# Side-chain replacements in a minibinder for a Holdemania protein

The target is the UbiC transcription regulator-associated domain protein from Holdemania.

Target sequence: MNEEVFVTRQLDQFESITQALEARGFHYTYPILNQSVIEANKLISEQLQIPIATRIFSYRKLRIVEEKPRSIEQVYIEYEKVRGIEALPLENRSLYRVLREQFGYDIRRNEEEIRIVHASEEEARLLHVAEDAEILMSTGLTYLDSVKPFEYFQIVAIPSFFKFRSVTTV

Starting binder sequence: HETEADRRLKRFMQHLAELRAALLAQGVRRVEIEFQVTGEGSVVAVNADGRRATLFIDAERIDQDAAGYLRELMRRANQ

In silico complex, binder last:
């Protein structure tokens, strides 16, 4: 088994983390930490460009890859766009595959900001890192074929789990 | 609050942009950069028109300008 467990994130095009894991042949499981329908607070409303209190599908999972926790992913999507998703089996599944197969949604692009943050107590416990450890945080938006955002996501990860790649051609 | 590690990441990203610009200014037509951030620094792999090099950029030395890292990269790629 290759001891280096990582996925490459493309900075110039969208690629799901699950597709990248499968391309590397990694074994993964995705326990669901929480899923619910909530009301958009100010931040979610601003990010998704929807009114405060709009119903939101909230979905949070732990990515376990090669038997170790590697990242936590939180997703927010306007509930009316995914009505019925709460009845689907999502554990250990690619959310984007479910979105494509069950709803016909294909992500066209994303916008993403990366940062280094200190792990919260909960994040440290879930990721098996020291309290206050420095971890990678990625936040951003995904888009279908519209200028309005489709999904607001927040990912925290073991820093070694992600590589980033860009290509410039002139 | 922005952490010191986050500030180092931003400086690192600026150095990568400078490296890319320097390569393009030398007539390179395709620049591929792959990087991974660790607590001790960053591993950077560069492919410039088929010339490949990998560098480790120490977190404590990340303030060195891109020209220094470009010079080392080109030295390694030409061997």
């Amino acid at each position: 088994m290759n001891e280096e467990v990582f996925v490459t994130r493309q900075l110039d095009q969208f690629e799901s983390i699950t597709q990248a894991l499968e391309a590397r042949g990694f074994h993964y499981t995705y326990p669901i930490l929480n899923q619910s329908v909530i009301e958009a607070n100010k931040l979610i409303s601003e990010q998704l460009q929807i009114p405060i209190a709009t119903r939101i599908f909230s979905y949070r999972k732990l990515r376990i890859v090669e038997e170790k926790p590697r990242s936590i992913e939180q997703v927010y999507i306007e509930y009316e766009k995914v009505r019925g998703i709460e009845a689907l089996p999502l554990e250990n599944r690619s959310l984007y595959r479910v979105l494509r197969e069950q709803f016909g949604y294909d992500i066209r692009r994303n916008e993403e900001e990366i940062r280094i943050v200190h792990a919260s107590e909960e994040e440290a416990r879930l990721l098996h890192v020291a309290e206050d450890a420095e971890i990678l945080m990625s936040t951003g938006l995904t888009y279908l074929d519209s200028v309005k955002p489709f999904e607001y996501f927040q990912i925290v990860a073991i820093p070694s789990f992600f590589k980033f790649r860009s290509v410039t051609t002139v | 609050h922005e952490t010191e590690a986050d500030r180092r990441l931003k400086r690192f990203m600026q150095h990568l942009a400078e490296l890319r610009a320097a390569l393009l200014a030398q007539g390179v037509r395709r620049v591929e950069i792959e990087f991974q951030v660790t607590g001790e620094g960053s591993v950077v792999a560069v492919n410039a028109d088929g010339r490949r090099a990998t560098l480790f950029i120490d977190a404590e030395r990340i303030d060195q300008d891109a020209a220094g890292y470009l010079r080392e990269l080109m030295r390694r790629a030409n061997q």

All structures and outcomes described here are computational predictions, and none has been confirmed by experiment.

## p.Ala5Gln/p.Arg8Glu/p.Val31Lys

In the binder's first helix, Ala5 rests against target Ile116 and Arg8 has no lasting partner; in its first strand, Val31 forms a backbone hydrogen bond with target Thr168. With glutamine, glutamate and lysine in their respective places, the design ranks far lower than the starting sequence, which remains the current lead. No reliable binding pose emerges, so contacts cannot identify the cause.

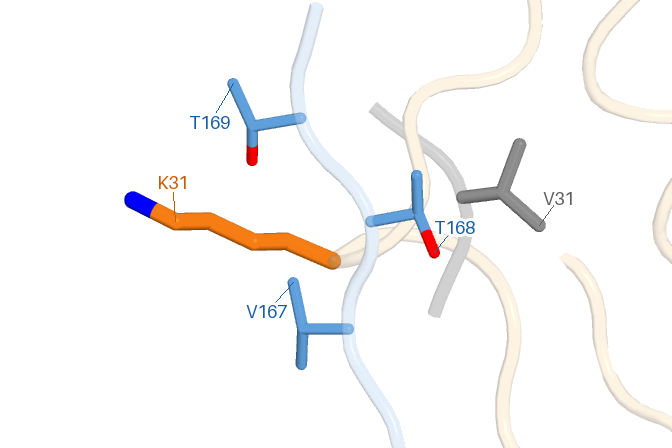
p.Val31Lys overlaid on the earlier pose beside target Val167, Thr168 and Thr169, with the old side chain gray, the new one orange and the target blue. The close-ups each come from a single predicted structure, whose polar contacts are dashed; the text goes by what most predictions agree on, which may be fewer bonds.

## p.Asp6Ala/p.Glu32Asp/p.Val37Asn

Alanine replaces helix residue Asp6, which forms a salt bridge with target Arg115 and a hydrogen bond to the backbone of target Ile116. Aspartate shortens strand residue Glu32, which lies against target Arg165 and Val167, and asparagine replaces loop residue Val37, which grazes target Ile116 and Pro159. Computed binding goes down.

Asp32 retains a salt bridge to target Arg165 but no longer packs against it, while Asn37 settles against target Ile116, Leu136 and Pro159. Ala6 loses both polar interactions, and binder Ala5 and Leu9 also shed contacts, so a loosened helix may contribute.

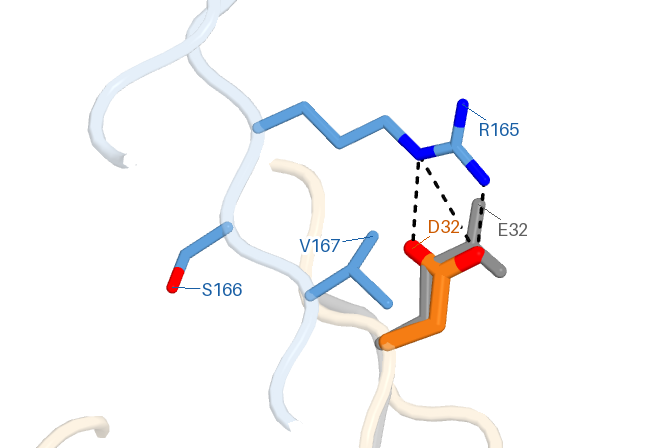
p.Glu32Asp beside target Arg165, Ser166 and Val167.

## p.Arg8Glu/p.Leu24Ala/p.Val31Gly

This design reverses the charge of Arg8, trims helix residue Leu24, which touches target Val170, and removes the side chain of Val31, opposite target Thr168. It is predicted to bind much worse. Gly31 keeps the backbone hydrogen bond, but Ala24 hardly reaches the target. Glycine's flexibility may weaken the strand, although its effect is not isolated.

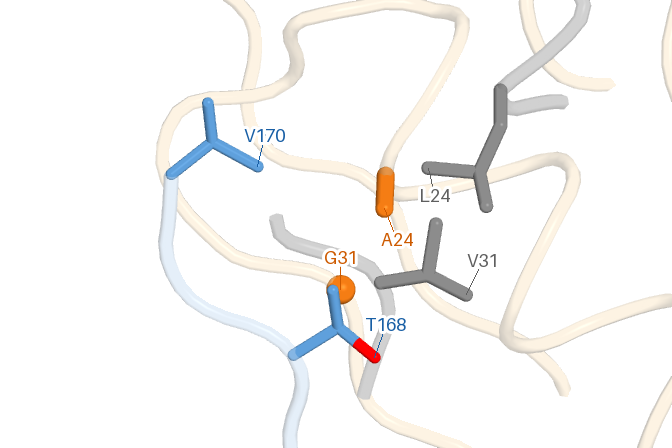
p.Val31Gly/p.Leu24Ala with target Thr168 and Val170.

## p.Leu24Ala/p.Gln36Phe/p.Val37Phe

Leu24, next to target Val170, again becomes alanine. Phenylalanines replace the loosely engaged Val37 and strand residue Gln36, which hydrogen-bonds to the backbone of target Ser160 and touches target Lys163. Computed binding is essentially unchanged, and the current lead stays.

Phe36 meets target Phe6, Ser160, Phe162 and Lys163, and Phe37 covers a hydrophobic patch of target Ile114, Ile116, Leu136 and Phe164. This added packing may offset the lost hydrogen bond and the smaller residue at position 24.

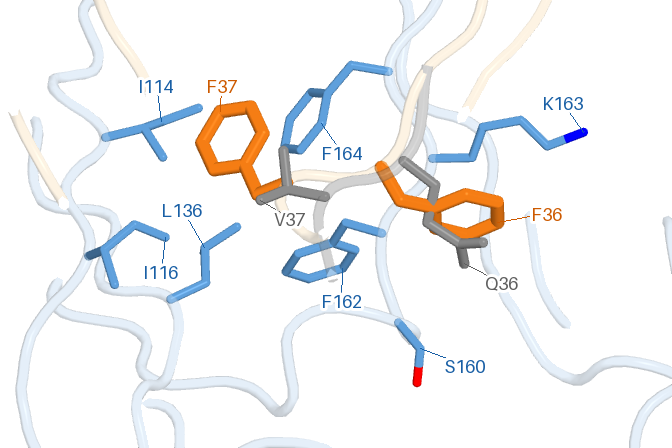
p.Gln36Phe/p.Val37Phe among target Ile114, Ile116, Leu136, Ser160, Phe162, Lys163 and Phe164.

## p.Phe35Asp/p.Val37Asp

Strand residue Phe35 packs against target Leu11 and Phe164 and pairs with the latter's backbone, while Val37 skims target Ile116 and Pro159. Turning both into aspartate is predicted to destabilize the complex severely. The binder cannot be placed with confidence, plausibly because burying carboxylates against a nonpolar surface is costly.

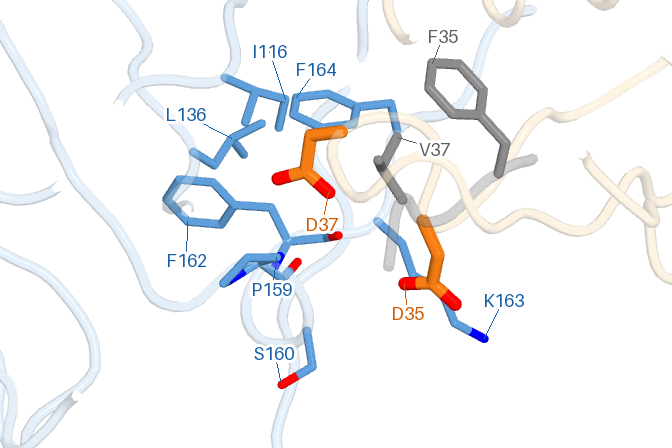
p.Phe35Asp/p.Val37Asp overlaid on the earlier pose near target Ile116, Leu136, Pro159 and Phe164.

## p.Leu24Asn/p.Arg30Val/p.Glu32Asp

Valine replaces strand residue Arg30, which touches target Val167 and sits near the like charge of target Arg165. Leu24, against target Val170, becomes asparagine, and Glu32, paired with target Arg165, becomes aspartate. The design ranks lower.

Asp32 keeps the salt bridge, but Asn24 disengages, Val30 only brushes target Thr168, and binder Arg29 loses its backbone bond to target Val170. Fraying at this end of the strand may outweigh any relief of charge repulsion.

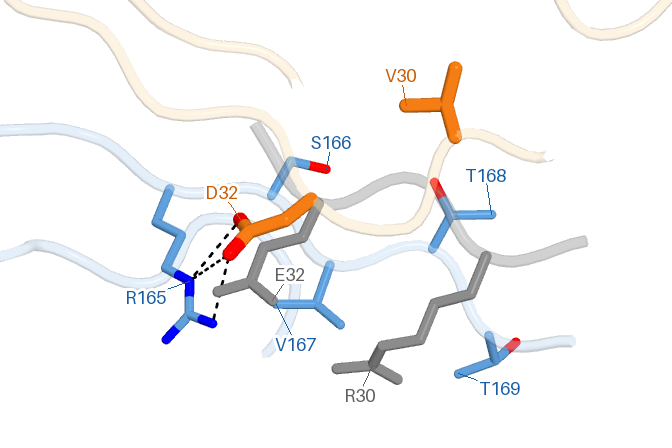
p.Glu32Asp/p.Arg30Val along target Arg165 to Thr169.

## p.Arg30Asn/p.Glu34Lys

Here Arg30, beside target Val167, becomes asparagine, and strand residue Glu34, salt-bridged to target Lys163, becomes lysine. Computed binding drops sharply, leaving no dependable pose. Repulsion is a reasonable inference, since Lys34 would face target Lys163 and Arg165, but Asn30 may share the blame.

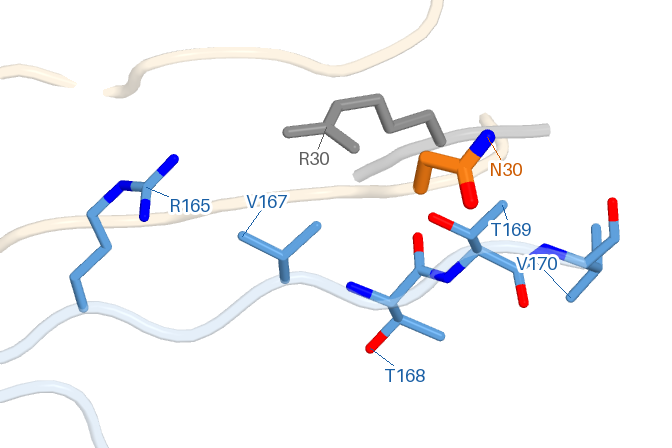
p.Arg30Asn overlaid on the earlier pose near target Arg165 and Val167 to Val170.

## p.Thr3Val/p.Leu9Ala/p.Arg30Leu

Loop residue Thr3 touches target His118, helix residue Leu9 lies across target Ile114, Arg115 and Ile116, and Arg30 meets target Val167. Replacing them with valine, alanine and leucine gives a design that ranks far lower. Its placement is uncertain. Alanine cannot span the surface that leucine covers, which makes position 9 a likely, though unproven, cause.

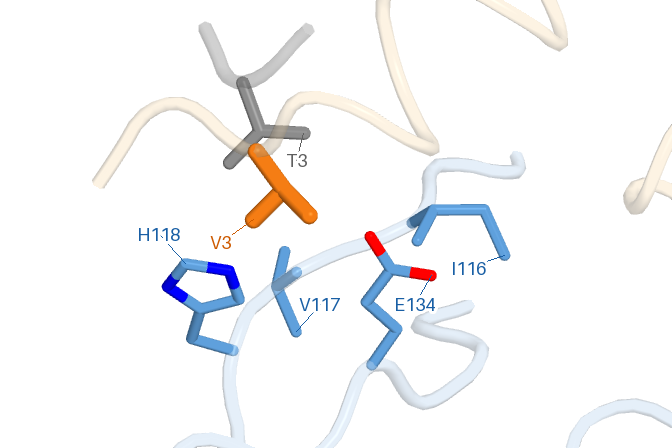
p.Thr3Val with target Ile116, Val117, His118 and Glu134.

## p.Glu34Tyr/p.Phe35Pro

Tyrosine replaces Glu34, the partner of target Lys163, and proline replaces Phe35, which contacts target Leu11 and Phe164. Predicted binding is much worse.

Tyr34 hydrogen-bonds to target Arg165. Pro35 still touches target Phe164, but the backbone bond disappears, as do some helix contacts with target Ile114 and Arg115. Proline has no amide hydrogen to donate and probably disrupts the strand pairing.

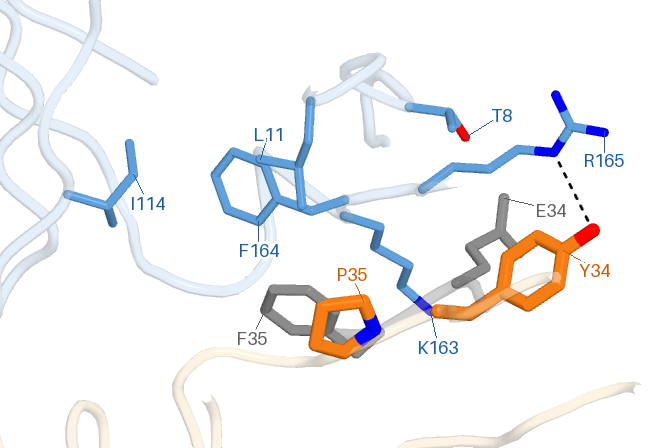
p.Phe35Pro/p.Glu34Tyr near target Leu11, Lys163, Phe164 and Arg165.

## p.Asp6Leu/p.Phe35Glu

Asp6, bonded to target Arg115 and Ile116, becomes leucine, while Phe35, against target Leu11 and Phe164, becomes glutamate. The pair is predicted to destabilize the complex greatly. Leu6 finds no stable contact, and Glu35 keeps the backbone bond without the ring's packing. Strand pairing thus seems insufficient without side-chain support.

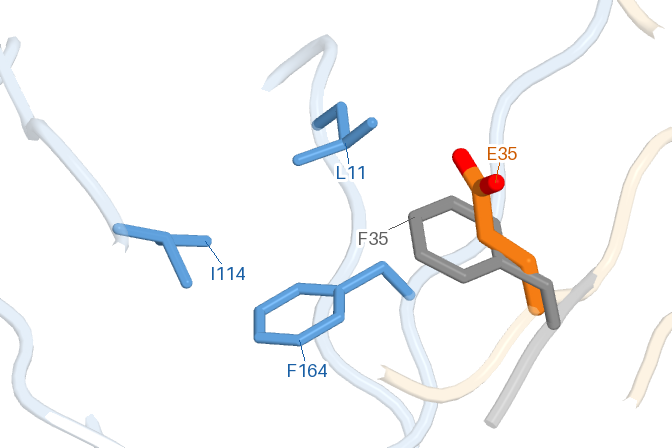
p.Phe35Glu with target Leu11, Ile114 and Phe164.

## p.Glu32Asn/p.Phe35Leu

Asparagine removes the charge of Glu32, opposite target Arg165, and leucine replaces the ring of Phe35, beside target Leu11 and Phe164. The design ranks far below the current lead and yields no trustworthy pose. Hydrophobicity alone may not suffice at position 35, though asparagine, a poor strand former, could also be responsible.

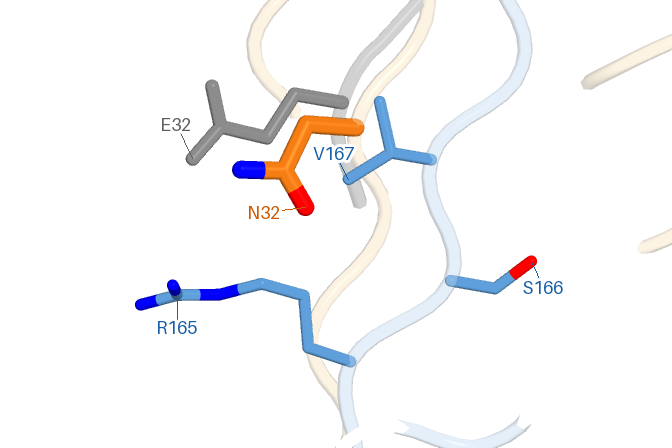
p.Glu32Asn beside target Arg165, Ser166 and Val167.

## p.His15Leu/p.Val37Ile

Leucine replaces helix residue His15, which has no persistent target contact, and isoleucine enlarges Val37, at the edge of target Ile116 and Pro159. Computed binding goes up, and this design becomes the current lead.

Leu15 stays off the interface, Ile37 only grazes target Ile116, Leu136 and Pro159, and binder Arg29 gains packing against target Val170. These contacts explain little. Leucine may favor the helix, or isoleucine may better suit the nonpolar patch.

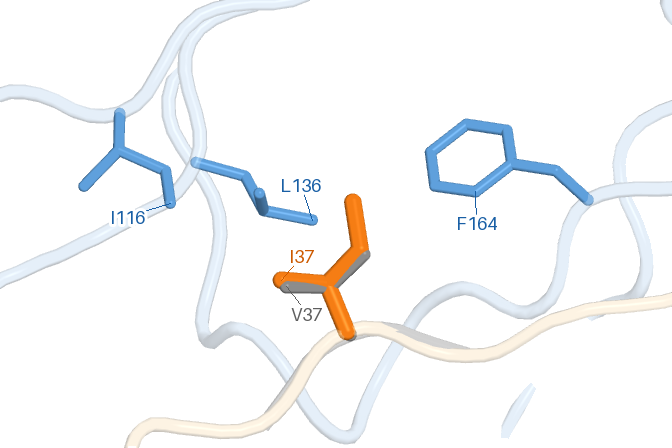
p.Val37Ile with target Ile116, Leu136 and Phe164.

## p.Ala5Gly/p.Glu32Thr

In the new lead, glycine replaces Ala5, against target Ile116, and threonine replaces Glu32, against target Arg165 and Val167. The design ranks about level and is not carried forward.

Thr32 touches both neighbors without a salt bridge, and Gly5 makes only glancing contact. Binder Arg8 gains a salt bridge to target Glu134, and binder Thr3 a hydrogen bond to the backbone of target Ile116. The charge at position 32 appears dispensable here, although these gains may mask a cost.

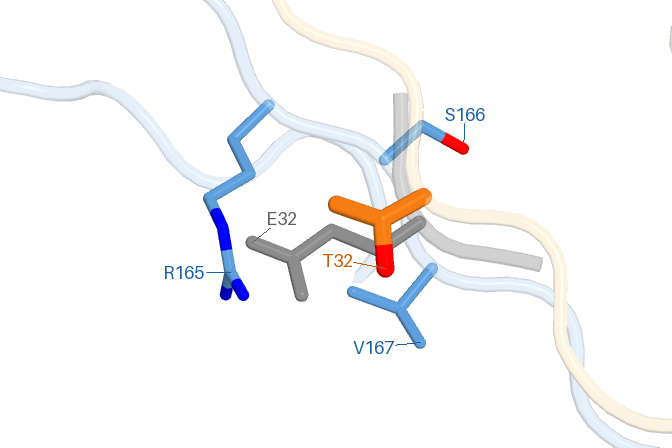
p.Glu32Thr beside target Arg165, Ser166 and Val167.

## p.Arg29Lys/p.Val31Ile/p.Glu32Asp

Along the binder strand, Arg29 bonds to and packs against target Val170, Val31 pairs with target Thr168, and Glu32 meets target Arg165 and Val167. With lysine, isoleucine and aspartate there, the design is predicted to bind worse.

Backbone pairing and the salt bridge survive, but Lys29 loses arginine's additional contacts and Asp32 stops packing against target Arg165. Every design containing Asp32 has ranked lower, perhaps because aspartate suits strands less well than glutamate or threonine, though it never appears alone.

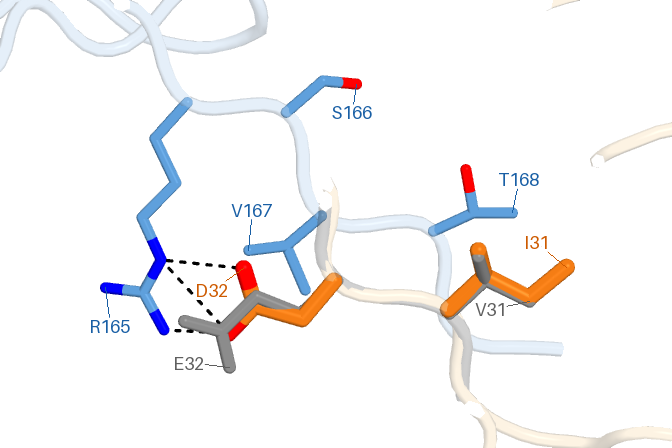
p.Glu32Asp/p.Val31Ile along target Arg165 to Thr168.

## p.Thr3Pro/p.Asp6Asn/p.Met13Arg

Proline replaces Thr3, now only skimming target Ile116 and His118. Asparagine replaces Asp6, bonded to target Arg115 and Ile116, and arginine replaces helix residue Met13, which has no regular target partner. The design ranks higher and becomes the current lead.

Asn6 gives up the salt bridge but keeps the hydrogen bond to the backbone of target Ile116, which neither alanine nor leucine can supply. Pro3 leaves the target, Arg13 brushes target Ile114, and Ile37 packs against target Ile116 and Pro159. Other contacts lapse, including that of binder Phe35 with target Leu11. A better seating around target Ile116 may explain the gain, but no single replacement can be credited.

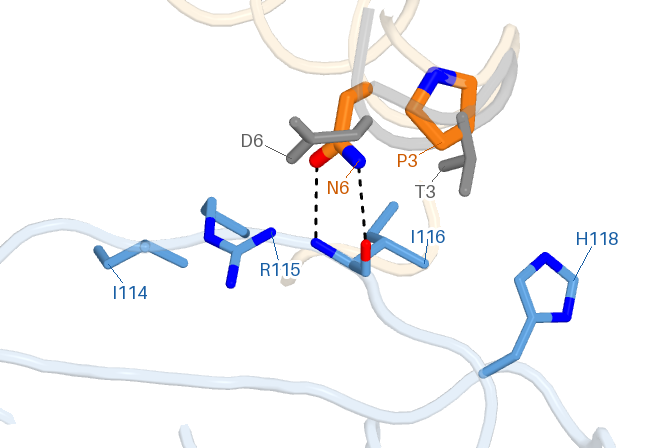
p.Asp6Asn/p.Thr3Pro with target Ile114, Arg115, Ile116 and His118.

## p.Arg30Tyr/p.Val31Ile

Tyrosine replaces Arg30, near target Arg165 and Val167, and isoleucine replaces Val31, paired with target Thr168. Computed binding goes down relative to the current lead. Tyr30 still touches target Val167, Ile31 keeps the backbone bond, and the like-charge pairing is gone, so the contacts do not explain the loss.

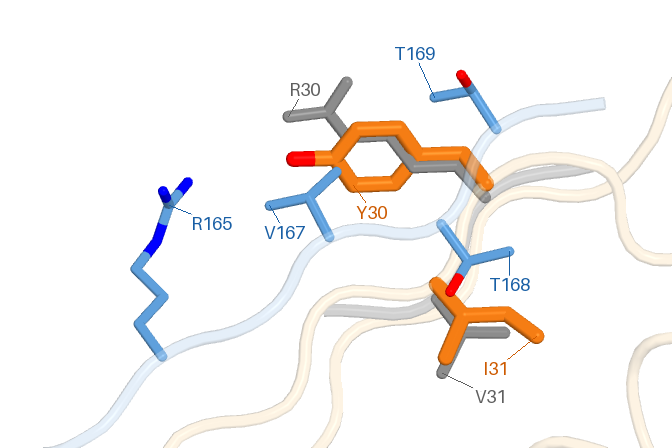
p.Arg30Tyr/p.Val31Ile with target Arg165, Val167, Thr168 and Thr169.

## p.Thr3Pro/p.Asp6Asn/p.Met13Arg/p.His15Leu/p.Val37Ile

The best design overall carries these five replacements. It ranks far above the starting binder, and its interface is predicted with confidence.

Final binder sequence: HEPEANRRLKRFRQLLAELRAALLAQGVRRVEIEFQITGEGSVVAVNADGRRATLFIDAERIDQDAAGYLRELMRRANQ

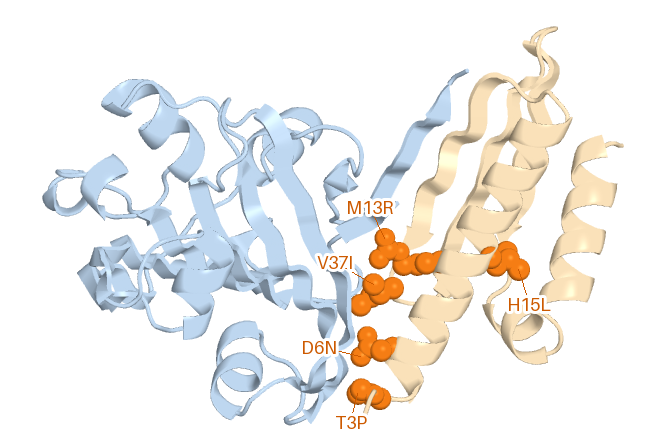
The final complex, with the target pale blue, the binder pale orange and side chains that differ from the start as orange spheres.

The predictions favor a binder strand whose residues 29, 31, 33 and 35 pair through the backbone with target Val170, Thr168, Ser166 and Phe164. On that strand they favor phenylalanine at 35, glutamate at 34 facing target Lys163, glutamate or threonine at 32, valine at 31 and, despite the nearby positive charge, arginine at 30. Around target Ile116, they favor leucine at binder position 9, a hydrogen-bonding side chain such as asparagine at 6, and a hydrophobic one such as isoleucine at 37.

Designs are predicted to bind worse when they carry a charge, proline or even leucine at 35, lysine at 34, aspartate at 32, alanine at 9, or glycine, lysine or isoleucine at 31. Because every replacement is tested alongside others, each of these preferences remains an inference.